Fitting a nanobody to a PqqD family protein

How does a binder grip a surface where greasy side chains lie among acids and exposed strand backbone? It has to cover nonpolar groups without leaving charges or hydrogen-bonding groups buried and unpaired. That is the problem posed by this site on a PqqD family protein from unclassified Anderseniella.

The target sequence, possibly one domain of the protein, is: MSQQNIKSDSILIRTSQLPAAELGPDDTVLLDAERGVYYGLEGPARQIWEKLGEETTLDDICNSLIKEYDVERAQCESDTRAFLGELIENGLVKVR

The starting binder, a nanobody of 122 residues, is: QVQLVESGGGLVQAGGSLRLSCAASGRTFSDYAMGWFRQAPGKERDIVAAISRRLGSTYYADSVKGRFTISRDNAKNTVYLQMNSLKPEDTAVYYCNAFPVSRYSLGEQFSWGQGTQVTVSS

Structure prediction before any mutation:
């Protein structure tokens, strides 16, 4: 619902209720028992999820990602905004 | 189009062992992390164990640690769950599934198979 209004400085954080399992260095598996679904995260998605463990912003997330990955800022923001929107729609992330 | 077929369930006495198998119909799962799940009547489906794509890293729910072992044989496109020291509370329908791994999305989960019934009598 509010994904279309994610600003570069909007404060974002994971919900506190979603358990996770680490499968070594490759993958993080998220367990959404209420919805009956399970997600696998790798690469940028895993890093975004980790940064959302504390209050953060789209701007801070993208700053971190462009240091690690060879990606242009505009593409990073577009991809990250889309992913954050998906996380918010599924109740995994909230905007403060 | 992908279906997961679980087998190996049955009736066993407490303390006994069973080995479950999982194969995908029409797809190779060597590049997917895989998991075993179980659902008892009136309860949610819960993860039991998981195994990574390549390095064989594993995860186990606390209730099964030390008793259950997940493994995979990529040449046979098969994932296994070895269940030892079974208890009545392990009674459930057991399912396998793949974890859709994604770089910038949550991905779509595969449809669940019919599962295989495990019944542990006291």
């Amino acid at each position: 619902m509010s994904q279309q209004n994610i600003k570069s400085d909007s404060i974002l954080i994971r919900t506190s209720q979603l358990p996770a399992a680490e499968l070594g260095p490759d993958d993080t598996v998220l367990l959404d028992a209420e919805r009956g679904v399970y997600y696998g995260l790798e690469g940028p998605a895993r890093q975004i999820w980790e940064k959302l463990g504390e209050e953060t912003t789209l701007d801070d997330i993208c700053n971190s990602l462009i240091k690690e990955y060879d990606v242009e800022r505009a593409q990073c923001e577009s991809d990250t905004r889309a992913f954050l929107g998906e996380l918010i729609e599924n109740g995994l992330v909230k905007v403060r | 189009q992908v279906q997961l077929v679980e087998s190996g369930g049955g009736l066993v006495q407490a303390g006994g062992s069973l080995r479950l198998s999982c194969a995908a119909s029409g797809r190779t799962f060597s590049d997917y992390a895989m998991g075993w799940f179980r659902q008892a009547p009136g309860k949610e489906r819960d993860i039991v164990a998981a195994i990574s794509r390549r390095l064989g890293s594993t995860y186990y729910a606390d209730s099964v640690k030390g008793r259950f072992t997940i493994s995979r044989d990529n040449a046979k496109n098969t994932v296994y769950l070895q269940m030892n020291s079974l208890k009545p509370e392990d009674t459930a329908v057991y399912y396998c599934n793949a974890f859709p791994v994604s770089r910038y999305s949550l991905g779509e989960q595969f449809s669940w198979g019919q599962g295989t019934q495990v019944t542990v009598s006291s």

All structures and outcomes here come from computation, not from measured binding. Numbering is sequential along each chain, rather than by an antibody scheme. Every swap is in the binder, and each mutant is built on and compared with the running best, initially the starting design.

What happens with p.Arg103Asn and p.Tyr104Asp in the binder's CDR3 loop? Arg103 lies against target Glu42 and Pro44 and shares a backbone hydrogen bond with Ala45, while Tyr104 covers target Pro44, Ile48, Asp79 and Thr80. The predicted effect is strongly negative. No reliable complex emerges, but trading a positive charge and a ring for short polar groups, one of them acidic, plausibly suits this partly acidic, partly greasy patch poorly.

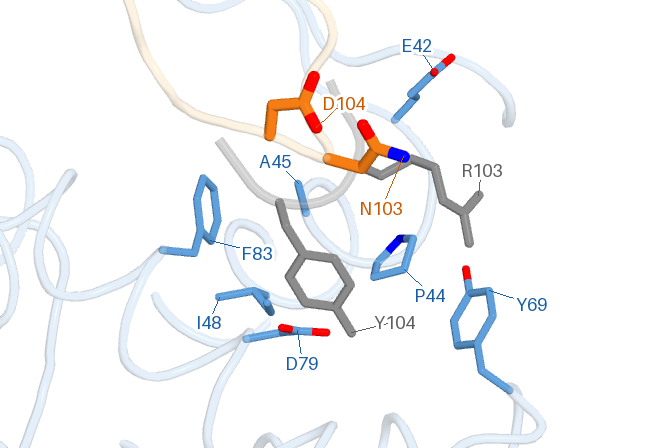
The swaps p.Arg103Asn and p.Tyr104Asp near target Glu42, Pro44 and Asp79, with old side chains gray, new ones orange and target residues blue. Here and below, any dashes link polar atoms that lie close in one sampled model; the text follows the consensus of the predictions, so the two can differ.

How do p.Leu106Val and p.Gln109Glu fare, also in CDR3? Leu106 nestles among target Tyr39, Phe83, Glu86, Leu87, Asn90 and Leu92. Gln109 touches target Val37 and hydrogen-bonds to the backbone of Tyr38. This mutant is predicted to bind far worse. Its placement is uncertain, so shorter reach at 106 and the loss of an amide donor at 109 are only possible causes.

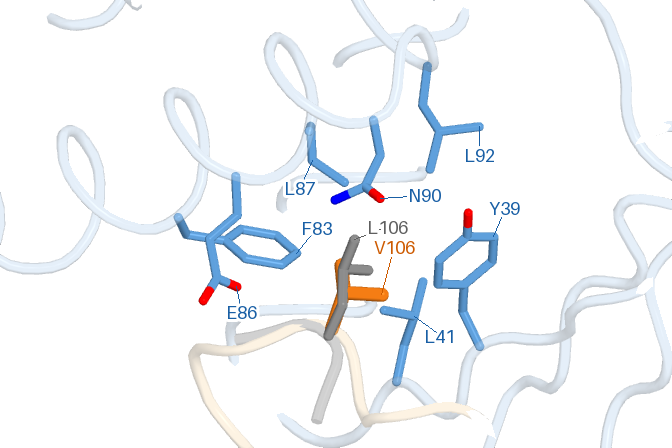
The swap p.Leu106Val among target Tyr39, Phe83 and Leu87.

What about p.Ala50Leu in CDR2 with p.Arg103Lys? Ala50 touches target Leu23, and Arg103 rests on target Glu42 and Pro44. The predicted effect is positive, and the pair becomes the running best. Leu50 reaches target Val29 as well as Leu23, while Lys103 keeps arginine's charge and contacts. Binder Val101 also gains target Asp27, and binder Trp112 bonds to the backbone of target Gly36. Fuller nonpolar packing may help, though neither swap is tested alone.

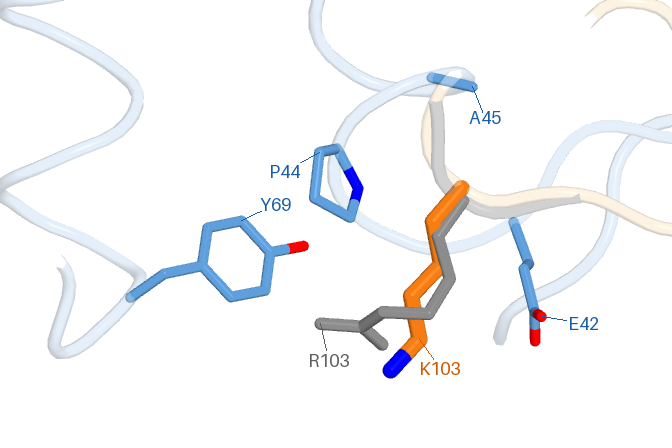
The swap p.Arg103Lys beside target Glu42, Pro44 and Ala45.

Where do p.Tyr104Met and p.Gln109Thr lead? Tyr104 now touches target Phe83 along with its earlier partners, and Gln109 meets target Val37, Tyr39 and the Tyr38 backbone. Predicted binding is far worse. Met104 loses Phe83, and Thr109 keeps only Val37, probably being too short to make the hydrogen bond. Either loss could matter.

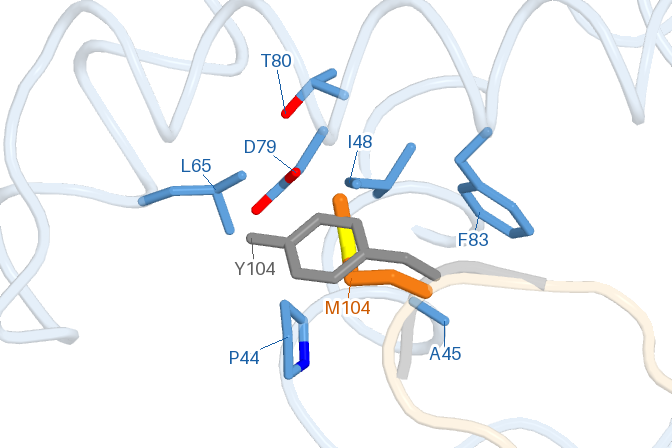
The swap p.Tyr104Met near target Pro44, Ile48 and Phe83.

How does CDR2 respond to p.Ser52Met and p.Tyr59Lys? Ser52 sits against target Leu23, and Tyr59 against target Ala21. The mutant is predicted to bind worse. Met52 still meets Leu23, but Lys59 only grazes the target, and binder Leu50 loses target Val29. A flexible, charged chain may cover this spot less well than a ring.

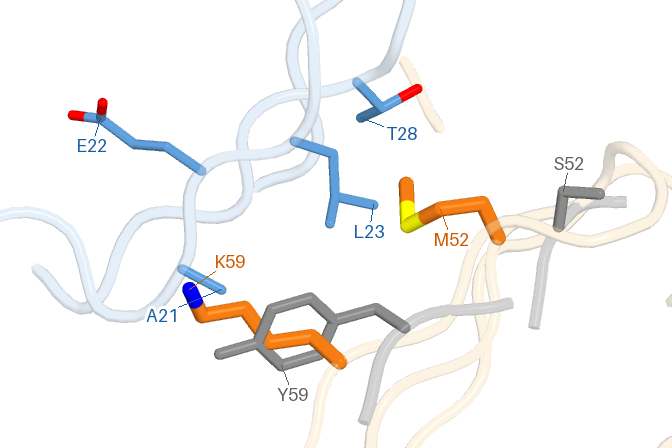
The swaps p.Tyr59Lys and p.Ser52Met beside target Ala21, Glu22 and Leu23.

What follows from p.Ala33Ile in CDR1 with p.Ser102Val in CDR3? Ala33 scarcely reaches target Leu23, while Ser102 pairs its backbone with those of target Gly40 and Glu42. The predicted effect is negative. Ile33 gains packing on target Leu23, Asp27 and Val29, but Val102 loses the backbone bonds and binder Val101 leaves target Asp27. The added packing apparently fails to repay the lost pairing.

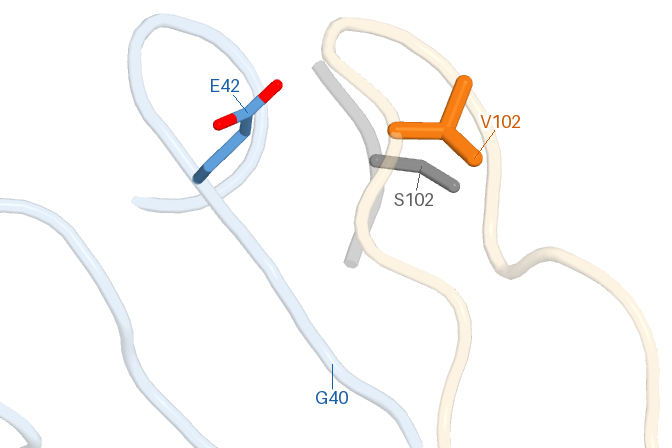
The swap p.Ser102Val beside target Gly40 and Glu42.

What do p.Pro100Glu and p.Leu106Ser do? Pro100 just brushes target Gly40, and Leu106 fills the hollow by target Phe83, Leu87 and Leu92. This pair is predicted to bind far worse. Glu100 remains peripheral. Ser106 adds a hydrogen bond to target Glu86 but packs only against Tyr39. Emptying a greasy hollow is a likely cost, though the new acid may contribute.

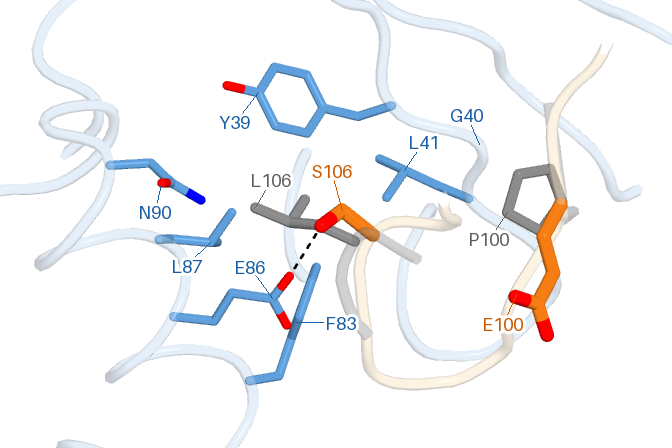
The swaps p.Leu106Ser and p.Pro100Glu near target Tyr39, Gly40, Phe83 and Glu86.

What of p.Ser105Val alone? Ser105 has only glancing contact with target Gly40, Leu41, Phe83 and Glu86. The predicted effect is strongly negative, and no dependable binding arrangement is found. Such light contacts do not explain the result, but a branched side chain might crowd the loop or change its shape.

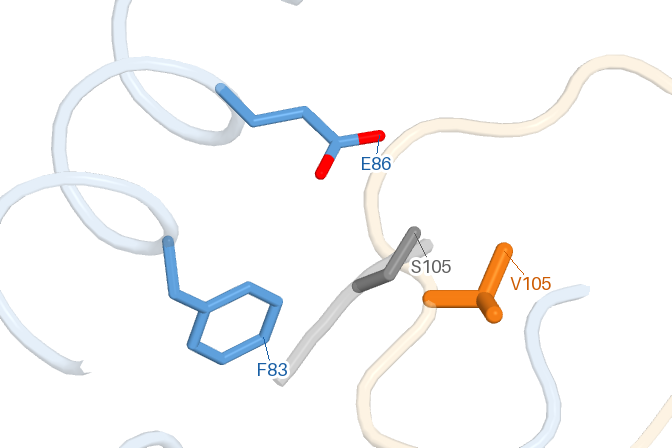
The swap p.Ser105Val near target Phe83 and Glu86, with the mutant laid onto the earlier design's pose.

How do p.Tyr59Pro and p.Tyr104Val compare with the running best? The first tyrosine touches target Ala21, and the second spans the target's helical surface from Pro44 to Phe83. The mutant is predicted to bind far worse and cannot be placed with confidence. Proline may disturb the binder's strand, and valine offers much less surface than a ring.

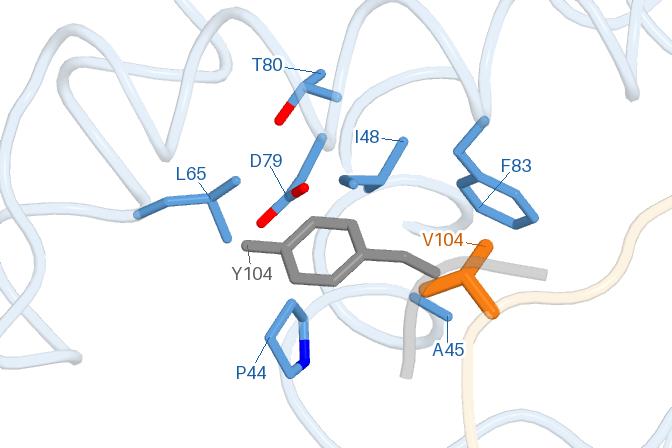
The swap p.Tyr104Val near target Pro44, Ile48 and Phe83, with the mutant overlaid on the earlier design's pose.

What does p.Leu106Val do by itself? Leu106 contacts target Tyr39, Phe83, Glu86, Leu87, Asn90 and Leu92. Here the predicted effect is negative. Val106 keeps Tyr39 and Glu86, including a backbone hydrogen bond to the latter, but loses the rest, while binder Glu44 gains target Ala33. This isolated swap suggests that the hollow needs leucine's reach as well as its nonpolar character.

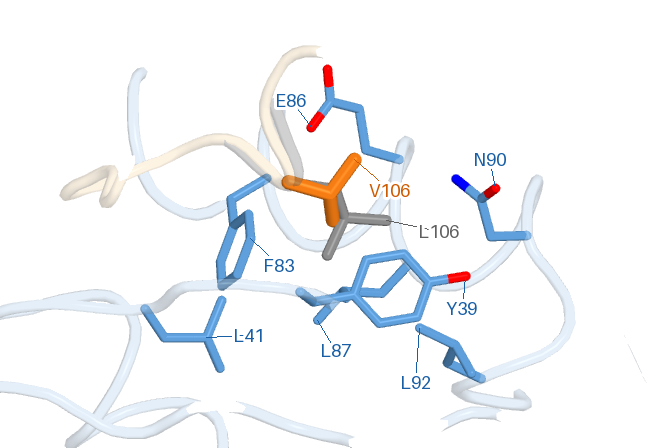
The swap p.Leu106Val in the hollow lined by target Phe83, Leu87 and Leu92.

What comes of p.Phe99Tyr with p.Tyr104Arg? Phe99 leans on target Tyr38, and Tyr104 lies across target Pro44, Ile48, Asp79, Thr80 and Phe83. The pair is predicted to bind far worse. With no trustworthy structure, the cause is open. Arginine might seem a match for Asp79, but it would also bring charge to nonpolar neighbours, and the new hydroxyl at 99 may lack a partner.

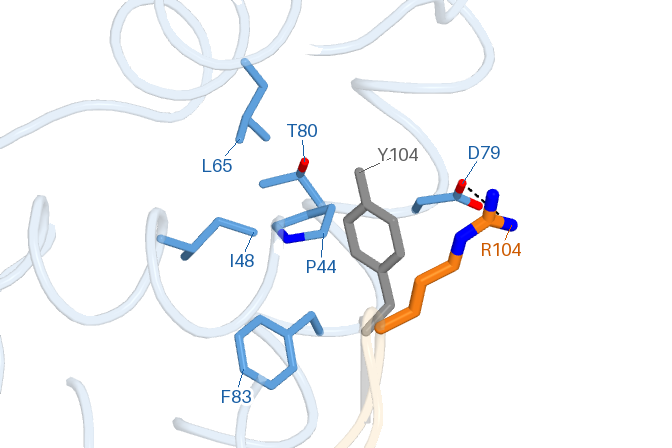
The swap p.Tyr104Arg near target Ile48, Asp79 and Phe83.

How does the loop take p.Gly107Pro? Gly107 makes only faint contact with target Glu86. The predicted effect is strongly negative, with no convincing complex. Proline restricts backbone angles that glycine allows, which might matter next to binder Leu106, but the contacts offer no explanation.

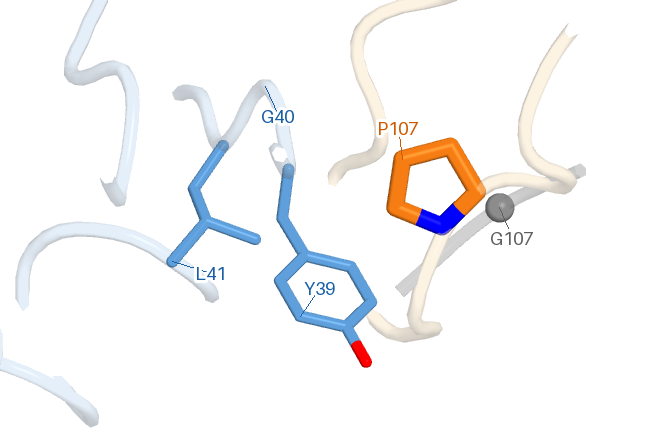
The swap p.Gly107Pro near target Tyr39, Gly40 and Leu41.

What about p.Pro100Lys and p.Val101Met? Pro100 skims target Gly40, and Val101 lies on target Asp27, Gly40, Leu41 and Glu42. This mutant is predicted to bind better and becomes the running best. Both new residues keep the old partners, so the contacts do not account for the gain. Lysine may complement the acidic surroundings, or methionine may fit more snugly.

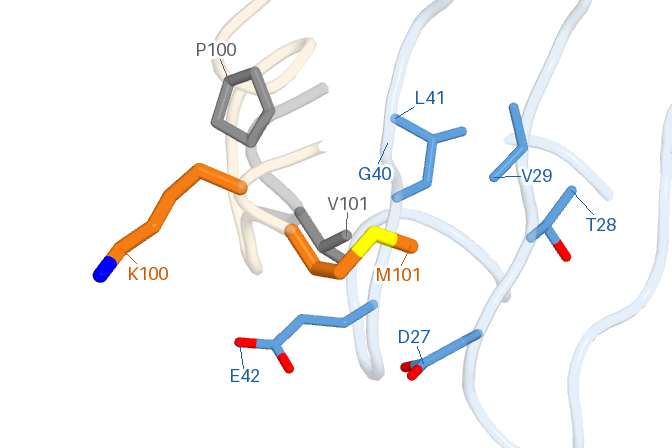
The swaps p.Val101Met and p.Pro100Lys beside target Asp27, Gly40, Leu41 and Glu42.

Where do p.Ser102Tyr and p.Tyr104Ile leave the design? Ser102 bonds to the backbone of target Gly40 and Glu42, while Tyr104 covers target Pro44, Ile48, Asp79 and Thr80. Predicted binding is far worse. Tyr102 loses the bonds, Ile104 retains only Pro44 and Asp79, and binder Leu106 slips off target Leu92. Although binder Ser57 gains target Leu23, the changes suggest a poorly seated CDR3.

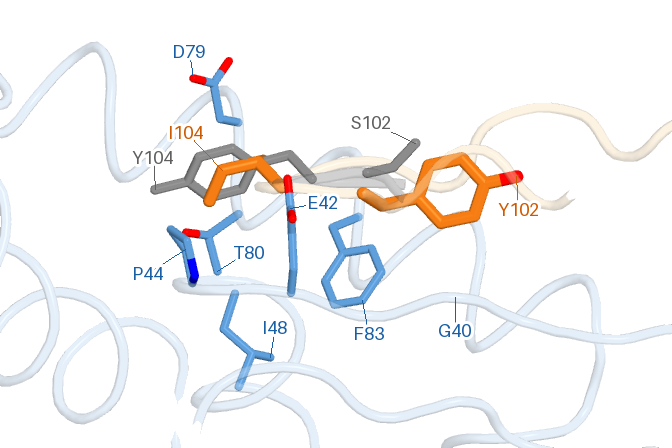
The swaps p.Tyr104Ile and p.Ser102Tyr near target Gly40, Glu42, Pro44 and Asp79.

What does p.Gly107Pro do now that Lys100 and Met101 are in the binder? Here Gly107 lightly touches target Gly40. The predicted effect is neutral, and the swap is not kept. Pro107 makes the same faint contact. The contrast with its earlier outcome could reflect the changed loop or uncertainty in the prediction, so proline is not simply forbidden here.

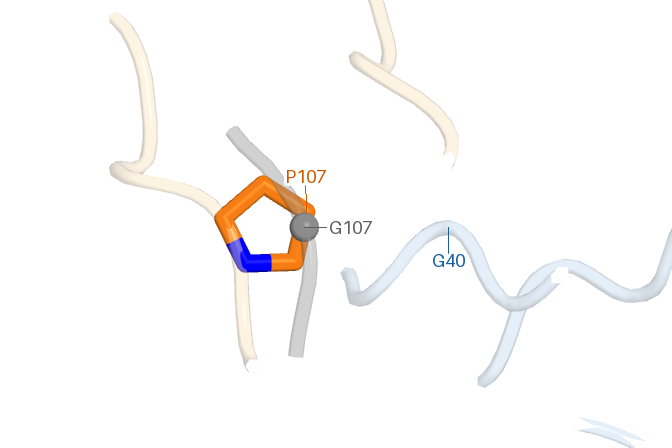
The swap p.Gly107Pro beside target Gly40.

And what of p.Ser52Gly in CDR2? Ser52 rests against target Leu23. The mutant is predicted to bind better and becomes the running best. Gly52 hardly touches Leu23, so added contact is not the reason. Removing the side chain may relieve crowding or let the loop settle, which would also fit the poorer result of the pair containing Met52.

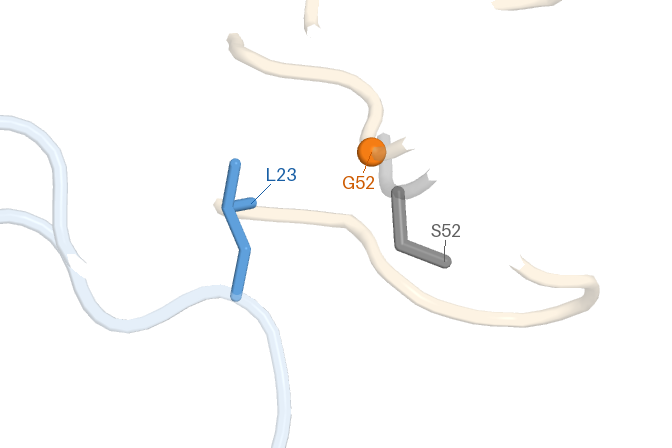
The swap p.Ser52Gly beside target Leu23.

The overall best carries p.Ala50Leu, p.Ser52Gly, p.Pro100Lys, p.Val101Met and p.Arg103Lys. It is predicted to bind far better than the start, with moderate confidence in its modelled interface.

Its sequence is: QVQLVESGGGLVQAGGSLRLSCAASGRTFSDYAMGWFRQAPGKERDIVALIGRRLGSTYYADSVKGRFTISRDNAKNTVYLQMNSLKPEDTAVYYCNAFKMSKYSLGEQFSWGQGTQVTVSS

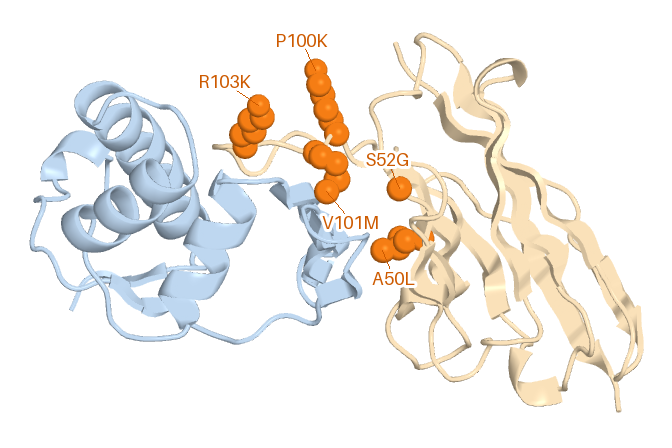
The whole final complex, with the target pale blue, the binder pale orange and side chains that differ from the start as orange spheres.

What, then, does this target want? The predictions favor a CDR3 that pairs with its backbone and covers its nonpolar patches. Binder Ser102 bonds to target Gly40 and Glu42, and Leu106 fills the hollow by target Phe83, Leu87 and Leu92. Binder Tyr104 spreads a ring over target Pro44 and Ile48, and every mutant replacing it fares far worse, though each carries another swap. Binder Phe99, Gln109 and Trp112 gather around target Tyr38, with glutamine's long amide reaching the backbone.

Around this core, the predictions favor leucine at binder position 50 for target Leu23 and Val29, glycine at 52, and lysine at 100 and 103 flanking Met101. Of these, only glycine's benefit is isolated. Binder Arg53, never varied, keeps its salt bridges to target Asp27 and Glu42. The predictions argue against shortening Leu106 or putting valine at 105 and, less directly, against enlarging Ser102, giving up the rings at 59 and 104, or adding acids to CDR3.